Biochemist: Which surface does the binder cover? The target is an ester cyclase from a Chloroflexota bacterium.

Target sequence: MMGSTHYESHPNYTKEEFLMSEENKTVVRQYFERWGTPEAERESLAPDFVGHMPGVPEPMNREAFIQYQGVVLSAFPDFAPTLEDQIAEGDKVASRLVFHGTHKGDFQGIPPTGKRVTVSAITIERVVGGKIVEHWIEYDALGMMQQLGVVPPPGQ

Starting minibinder: KKEEEKERRREAAIAAFFALFFEYPYMLARYLNSKNSGDEDGPTEEQLKKMREDMKKMRKYLRKLQ

Computed backbone of the complex, before any changes:
Amino acid sequence: MMGSTHYESHPNYTKEEFLMSEENKTVVRQYFERWGTPEAERESLAPDFVGHMPGVPEPMNREAFIQYQGVVLSAFPDFAPTLEDQIAEGDKVASRLVFHGTHKGDFQGIPPTGKRVTVSAITIERVVGGKIVEHWIEYDALGMMQQLGVVPPPGQ
Amino acid sequence: KKEEEKERRREAAIAAFFALFFEYPYMLARYLNSKNSGDEDGPTEEQLKKMREDMKKMRKYLRKLQ
Repeated sequence: MMGSTHYESHPNYTKEEFLMSEENKTVVRQYFERWGTPEAERESLAPDFVGHMPGVPEPMNREAFIQYQGVVLSAFPDFAPTLEDQIAEGDKVASRLVFHGTHKGDFQGIPPTGKRVTVSAITIERVVGGKIVEHWIEYDALGMMQQLGVVPPPGQ
Repeated sequence: KKEEEKERRREAAIAAFFALFFEYPYMLARYLNSKNSGDEDGPTEEQLKKMREDMKKMRKYLRKLQ
């Protein structure tokens, strides 16, 4: 059964470009639904995938990227994104995300605090042939640290 | 003099902790990438473990000074 999507002409879009953008958004949304499940993520991430991390000069290969998520999950077993908004153009999708989690395992030497964290993030993915081939992320690392009590208040 | 020195030690410990805390994600990413690419020029697991132990000790010390 085909969905009923009304396509209207846009000055900067052709019908073909609109459909490709919607397909690419679906690919990226499915990836975030699979976040933290390595077998399912490999269906979304191309074998030659590279992921860029803030402040890390070399991009991470697919297996390293998935394993990094596993390290985060060892500290925050319920860590998961909520997709808040998406835009797409050409072969790229930008997503606004909020990650939620509870600090229940060792995190960088910090024993579990039981604290909840809410971490906003923006990502860009490059999608080719229905697979994510490249990924960029920026996130609120300072806010996360403050919520975990790692950054002491001024004068304490 | 004793209170002044305690504050200086606290400030130094805070700075040291932050240096390690922000360094650790970089080191972890490099470790995982080298491990999965066959490149042997990355940090070692032992180096990462020591960083985690140092952060744990520094945080314990900081909490005692509050």

Structural biologist: A largely hydrophobic patch of target helices and loops, including Met60, Tyr68, Ile110 and Met145, with polar Gln67 and Gln108. The binder's first helix covers most of it, joined by the second. All structures and binding changes here are computed, with no measurement to confirm them.

Biochemist: What happens with p.Leu28Tyr and p.Arg59Leu in the binder?

Structural biologist: Leu28 touches target Tyr68 and Val71; Arg59 touches target Ile110 and hydrogen-bonds to the Gly149 backbone. Computed binding drops sharply. Tyr28 keeps its neighbors but may be too bulky, while Leu59 trades the hydrogen bond for contact with target Val150.

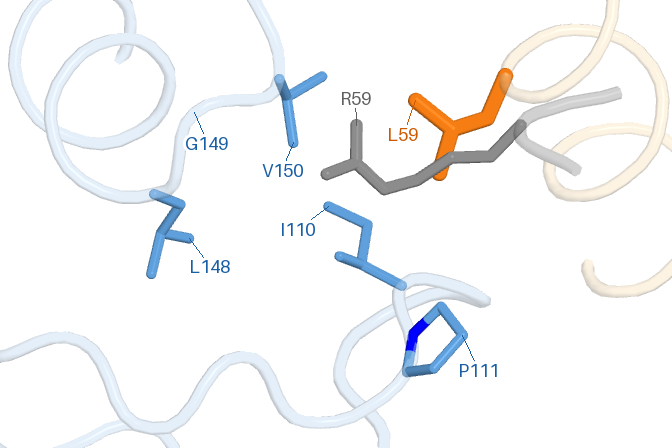
Mutation p.Arg59Leu near target Ile110, Gly149 and Val150, with the old side chain gray, the new orange and target residues blue. Here and below, any dashes link polar atoms that lie close in one sampled model; the description keeps to bonds found in a majority of the models.

Biochemist: And p.Phe18Met with p.Leu32Ile?

Structural biologist: Phe18 rests on target Met145 and Val151, Leu32 on target Met60, Ala64, Gln67 and Tyr68. The calculation strongly disfavors this candidate. No reliable pose emerges; perhaps these hydrophobic sites need particular shapes.

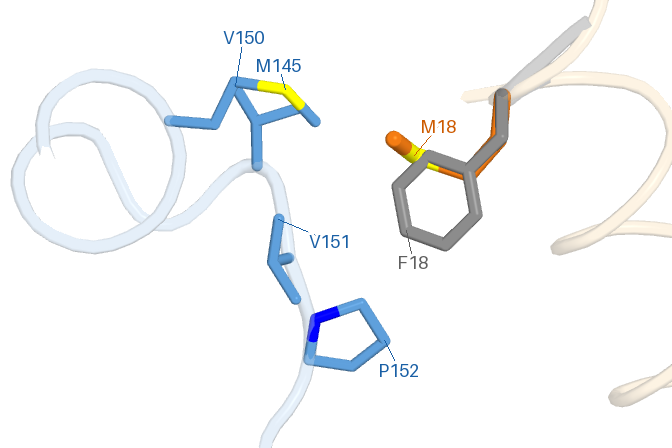
Mutation p.Phe18Met, overlaid on the parent's pose, near target Met145 and Val151.

Biochemist: What about p.Pro25Asn and p.Tyr26Ser?

Structural biologist: Pro25 meets target Gln108, and Tyr26 target Val56. Computed binding goes up, making this the parent. Asn25 hydrogen-bonds to target Tyr68 and Gln108, and Ser26 still reaches Val56. The new bonds, reduced bulk or removal of a helix-straining proline could each contribute.

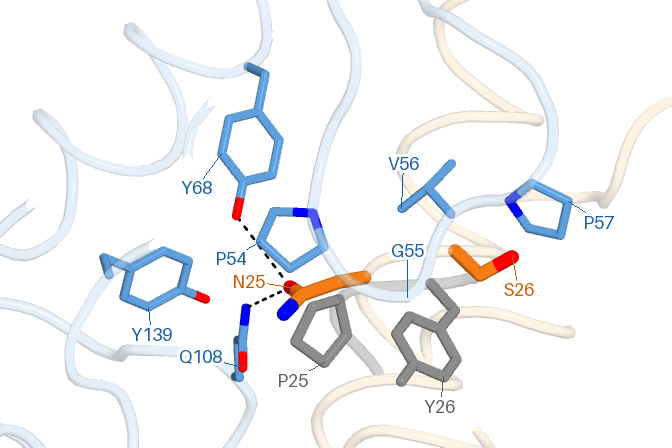
Mutations p.Pro25Asn and p.Tyr26Ser near target Val56, Tyr68 and Gln108.

Biochemist: How do p.Leu32His and p.Arg52Ala fare?

Structural biologist: Leu32 has its original neighbors, and Arg52 touches target Gln108. The pair is expected to hurt badly. His32 hydrogen-bonds to target Gln67 but leaves Met60 and Tyr68; Ala52 makes no lasting contact. Lost packing probably outweighs the new bond.

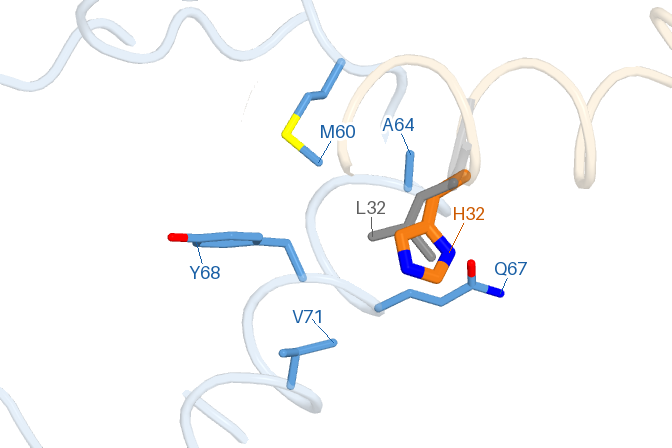
Mutation p.Leu32His near target Met60, Gln67 and Tyr68.

Biochemist: Take p.Phe21Trp and p.Tyr24Gln.

Structural biologist: Phe21 sits against target Phe107, Gln108 and Met145, Tyr24 against Gln108. Computed binding holds level, so the parent stays. Trp21 adds a hydrogen bond to target Tyr139 and Gln24 bonds to Gln108, but Asn25 loses its bond to Tyr68, possibly offsetting them.

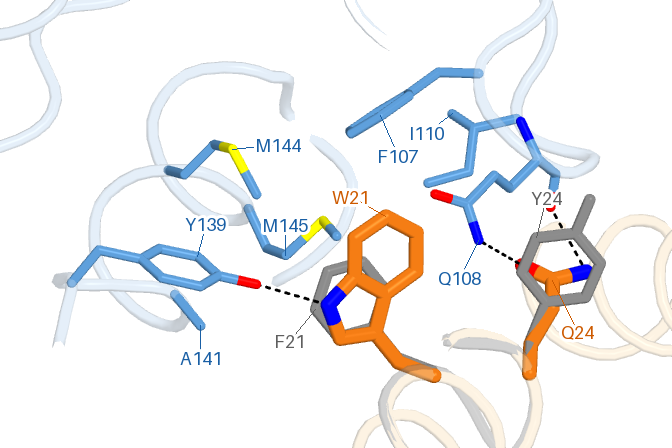
Mutations p.Phe21Trp and p.Tyr24Gln near target Phe107, Gln108 and Tyr139.

Biochemist: And p.Ile14Phe with p.Ser26Phe?

Structural biologist: Ile14 contacts target Val151 and Pro152, Ser26 target Val56. Computed binding goes down. Phe14 exchanges Pro152 for target Leu142, and Phe26 adds target Pro57. The contacts give no clear explanation, though both improvement so far and this loss fit a preference for less bulk at 26.

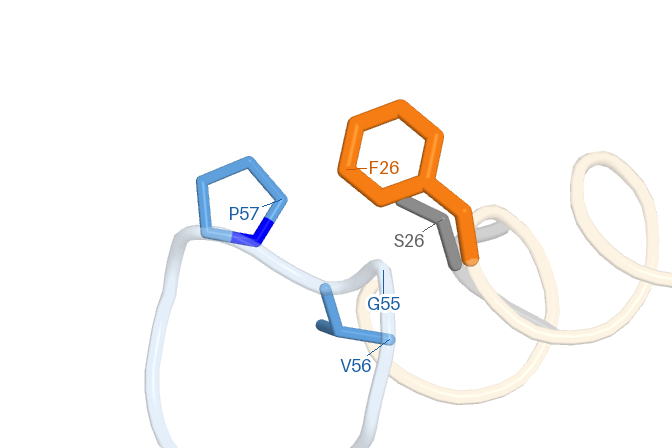
Mutation p.Ser26Phe near target Val56 and Pro57.

Biochemist: What of p.Phe22Asn and p.Arg59Tyr?

Structural biologist: Phe22 touches target Pro54, and Arg59 now lies on target Ile110, Pro111 and Val150. The calculation favors this candidate, which becomes the parent. Asn22 only grazes the target, Tyr59 keeps arginine's neighbors, and binder Gln66 gains a hydrogen bond to the target Gly149 backbone. A ring may suit that nonpolar patch, but neither mutation is isolated.

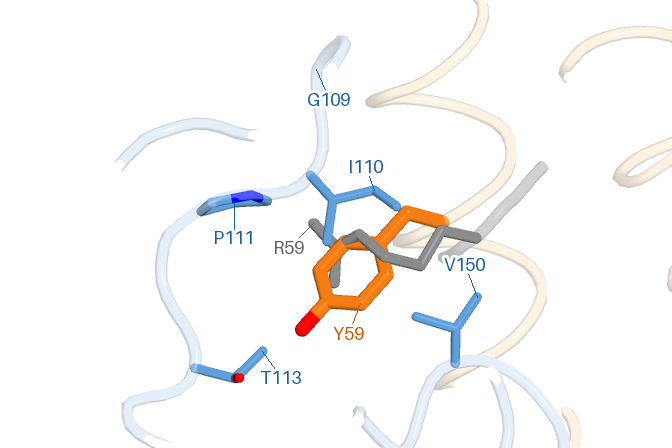
Mutation p.Arg59Tyr near target Ile110, Pro111 and Val150.

Biochemist: Then p.Arg10Val and p.Tyr59Phe?

Structural biologist: Arg10 touches target Pro152; Tyr59 covers the patch just described. These are predicted to be harmless, without displacing the parent. Both replacements keep those contacts, suggesting the hydroxyl is dispensable. Binder Gln66 loses its bond at no evident cost.

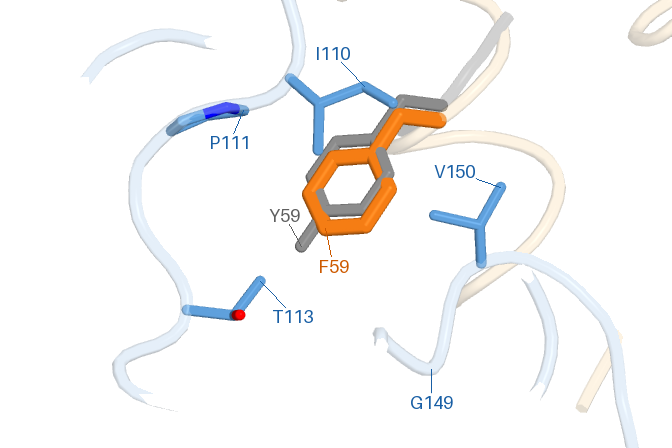
Mutation p.Tyr59Phe near target Ile110, Pro111 and Val150.

Biochemist: How about p.Asn22Gln and p.Tyr24Leu?

Structural biologist: Asn22 skims target Pro54 and Gly55, while Tyr24 leans on target Gln108. Computed binding hardly moves, and the parent stays. Gln22 brushes Gly55 and Leu24 still meets Gln108, so that contact apparently needs no ring.

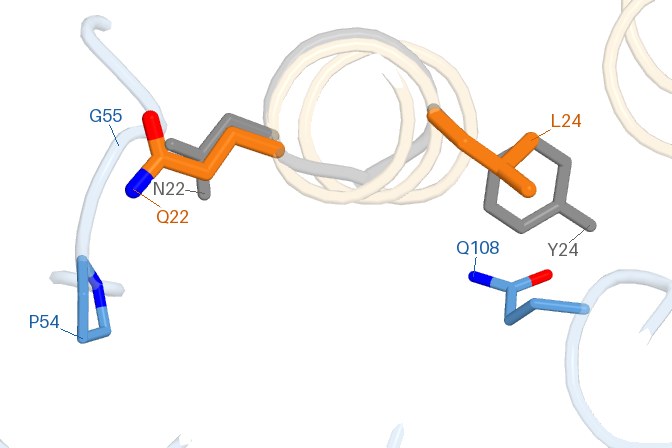
Mutations p.Asn22Gln and p.Tyr24Leu near target Pro54, Gly55 and Gln108.

Biochemist: And p.Phe21Gln with p.Leu32Pro?

Structural biologist: Phe21 contacts target Phe107, Gln108 and Met145; Leu32 contacts target Ala64, Gln67 and Tyr68. The prediction is severe harm. Gln21 hydrogen-bonds to Gln108 but abandons the hydrophobic partners, and Pro32 loses Tyr68. Proline probably also distorts the helix.

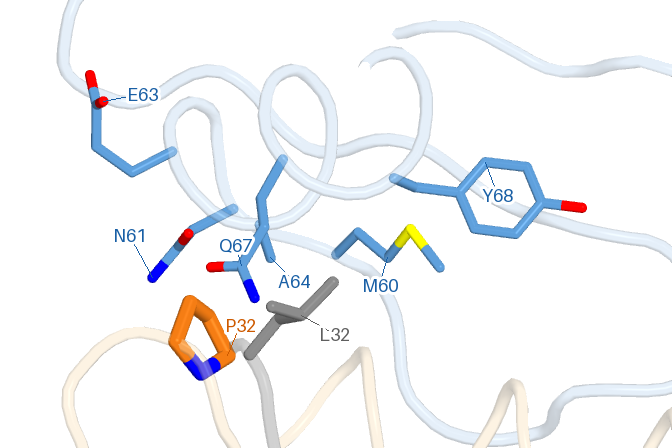
Mutation p.Leu32Pro near target Ala64, Gln67 and Tyr68.

Biochemist: What follows from p.Leu28Arg and p.Arg30Thr?

Structural biologist: Leu28 rests on target Tyr68, Arg30 on target Glu58. Computed binding falls steeply, and the placement is uncertain. Arginine may fit poorly in leucine's hydrophobic site, while threonine removes a positive charge beside Glu58.

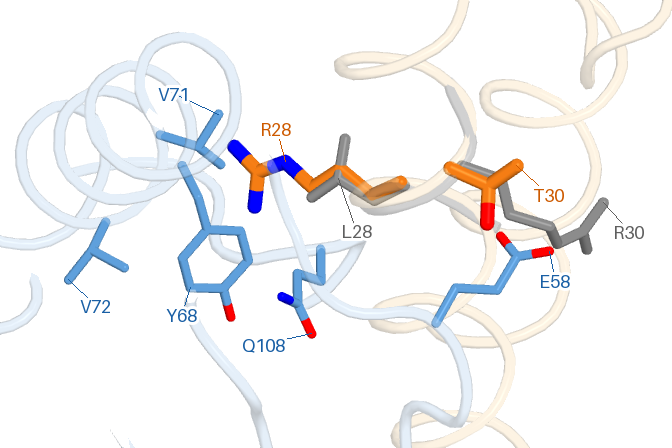
Mutations p.Leu28Arg and p.Arg30Thr, overlaid on the parent's pose, near target Glu58 and Tyr68.

Biochemist: Consider p.Arg10Asp and p.Lys56Gln.

Structural biologist: Arg10 meets target Pro152, and Lys56 target Gly109. The calculation is indifferent, so neither is kept. Asp10 has no stable contact and Gln56 retains Gly109; neither positive charge seems necessary.

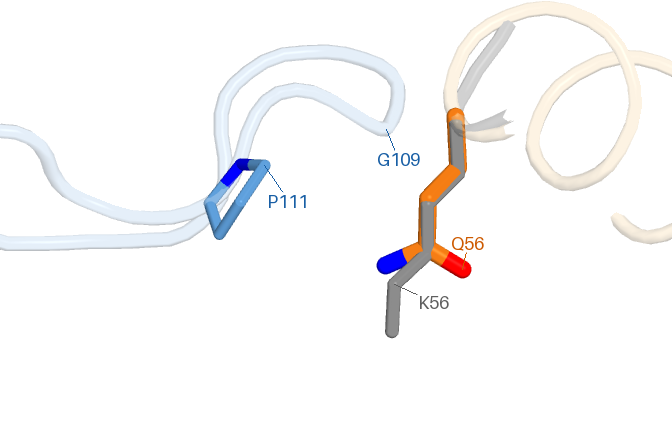
Mutation p.Lys56Gln near target Gly109 and Pro111.

Biochemist: And p.Phe18Tyr with p.Leu32Ile?

Structural biologist: Phe18 nestles among target Ala141, Leu142, Met145 and Val151; Leu32 meets target Ala64, Gln67 and Tyr68. This is strongly disfavored by the calculation, with no dependable pose. Burying a hydroxyl could be costly, but both candidates altering Phe18 also carry Ile32, whose branching near the backbone might alone be responsible.

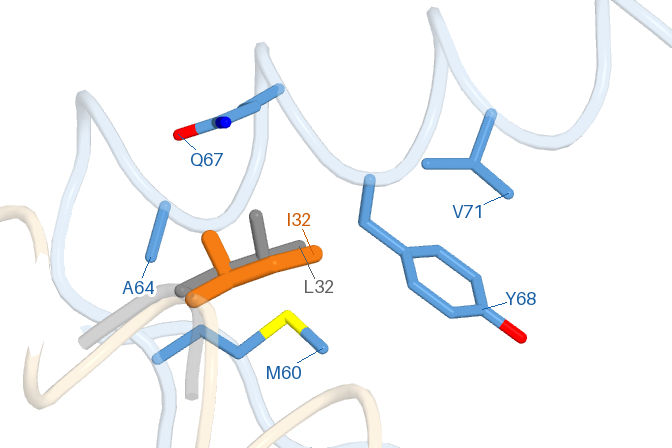
Mutation p.Leu32Ile near target Ala64, Gln67 and Tyr68.

Biochemist: What about p.Phe17Met and p.Tyr59Asp?

Structural biologist: Both old residues touch target Ile110 and Val150; Phe17 also reaches Met145, and Tyr59 Pro111. Computed binding is about unchanged, and the parent stands. Met17 loses Met145, and Asp59 keeps only Ile110. That weakens the case for a ring at 59, and suggests the earlier loss with Leu59 owes more to Tyr28.

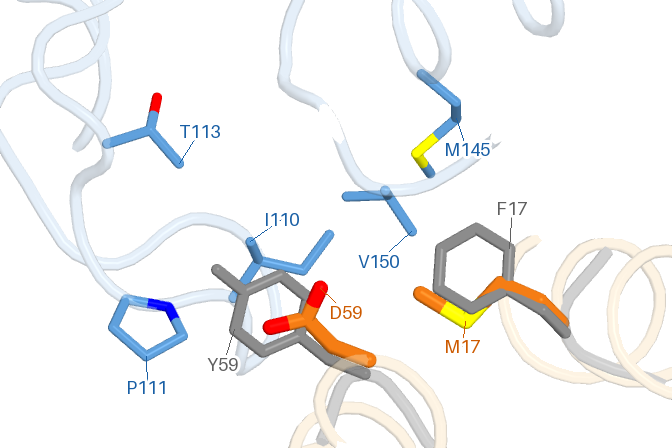
Mutations p.Phe17Met and p.Tyr59Asp near target Ile110, Met145 and Val150.

Biochemist: How do p.Asn25Lys and p.Arg52Ser compare?

Structural biologist: Asn25 hydrogen-bonds to target Tyr68 and Gln108; Arg52 touches Gln108. The pair is predicted to be harmful. Lys25 bonds instead to target Tyr139 and the Pro54 backbone, while Ser52 makes only glancing contact. Both loosen their hold on Gln108, a plausible cause.

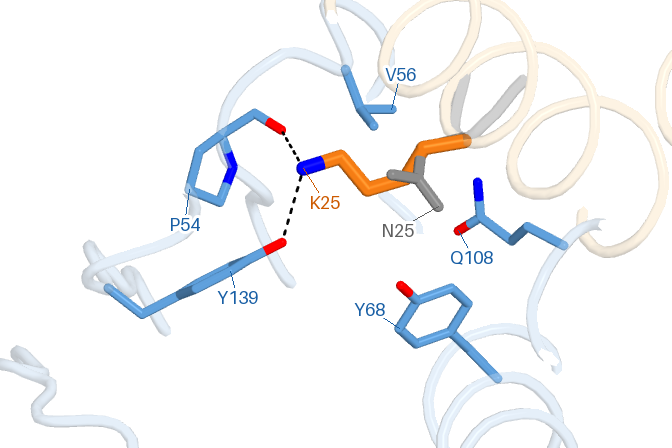
Mutation p.Asn25Lys near target Pro54, Tyr68, Gln108 and Tyr139.

Biochemist: And p.Ala29Gly with p.Met55Gln?

Structural biologist: Ala29 sits on target Met60, while binder Met55 just brushes target Gln108 and Gly109. Computed binding plunges. With no trustworthy pose, I can only suggest that glycine removes a packing methyl and loosens the helix; Gln55 may contribute too.

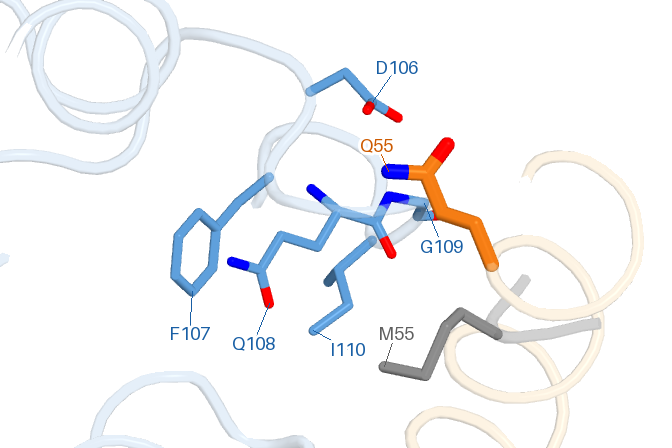
Mutation p.Met55Gln, overlaid on the parent's pose, near target Gln108 and Gly109.

Biochemist: What do p.Asn22Tyr and p.Tyr24Phe do?

Structural biologist: Asn22 grazes target Pro54 and Gly55; Tyr24 contacts target Gln108. They are expected neither to help nor to hurt, so the parent remains. Tyr22 rests on Pro54, Phe24 keeps Gln108, and binder Arg52 forms a salt bridge with target Asp106. Both mutated positions appear permissive.

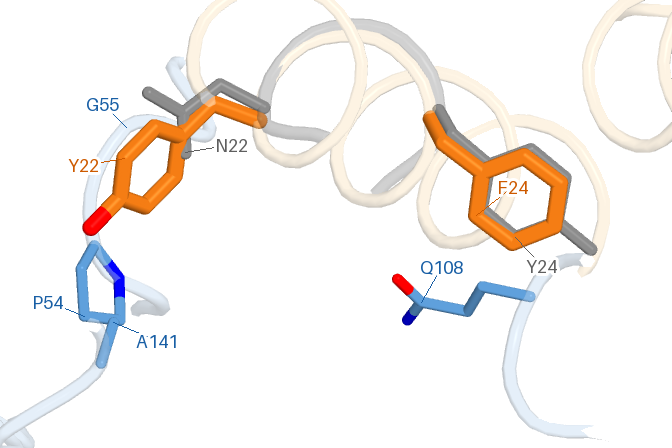
Mutations p.Asn22Tyr and p.Tyr24Phe near target Pro54, Gly55 and Gln108.

Biochemist: And p.Asn36Lys with p.Met55Tyr?

Structural biologist: Asn36 touches target Glu63 and hydrogen-bonds to Gln67; Met55 skims target Gln108 and Gly109. This is expected to hurt greatly, and no convincing pose appears. Lysine might break the Gln67 bond, or tyrosine might crowd the binder's helices.

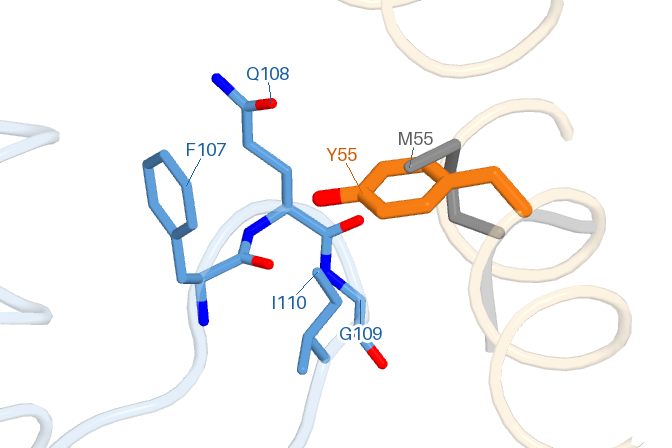
Mutation p.Met55Tyr, overlaid on the parent's pose, near target Gln108 and Gly109.

Biochemist: Which design comes out best?

Structural biologist: The parent carrying p.Phe22Asn, p.Pro25Asn, p.Tyr26Ser and p.Arg59Tyr. Its predicted binding exceeds the starting design's, and its interface is confidently modelled.

Final sequence: KKEEEKERRREAAIAAFFALFNEYNSMLARYLNSKNSGDEDGPTEEQLKKMREDMKKMYKYLRKLQ

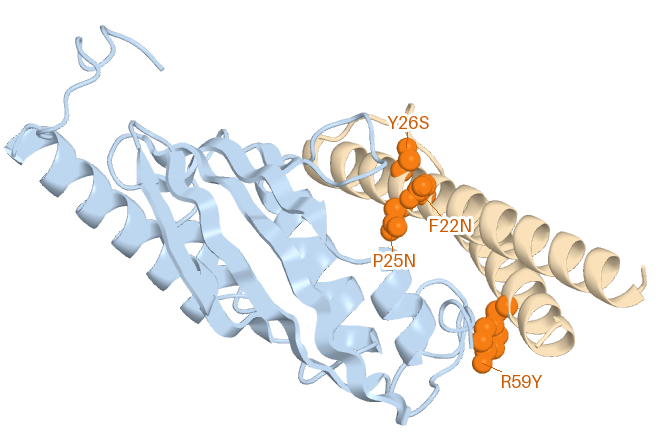
The final complex, with the target pale blue, the binder pale orange and side chains differing from the start as orange spheres.

Biochemist: So what does this target want?

Structural biologist: The predictions favor a first helix with a hydrophobic face: Phe18 and an aromatic residue at 21 around target Met145, Leu28 and Leu32 against target Tyr68, and Ala29 on target Met60. Compact polar side chains complete it: Asn25 bonds to target Tyr68 and Gln108, Asn33 to target Asn61 and the Pro59 backbone, and Asn36 to target Gln67. They also favor small Ser26 and keeping Arg52 beside target Gln108. Binder positions 10, 17, 22, 24, 56 and 59 tolerate substitution.

Because mutations come in pairs, individual blame is uncertain. Still, the predictions argue against replacing Leu32 or Met55, adding bulk or charge at 28, and placing proline or glycine within the binding helix.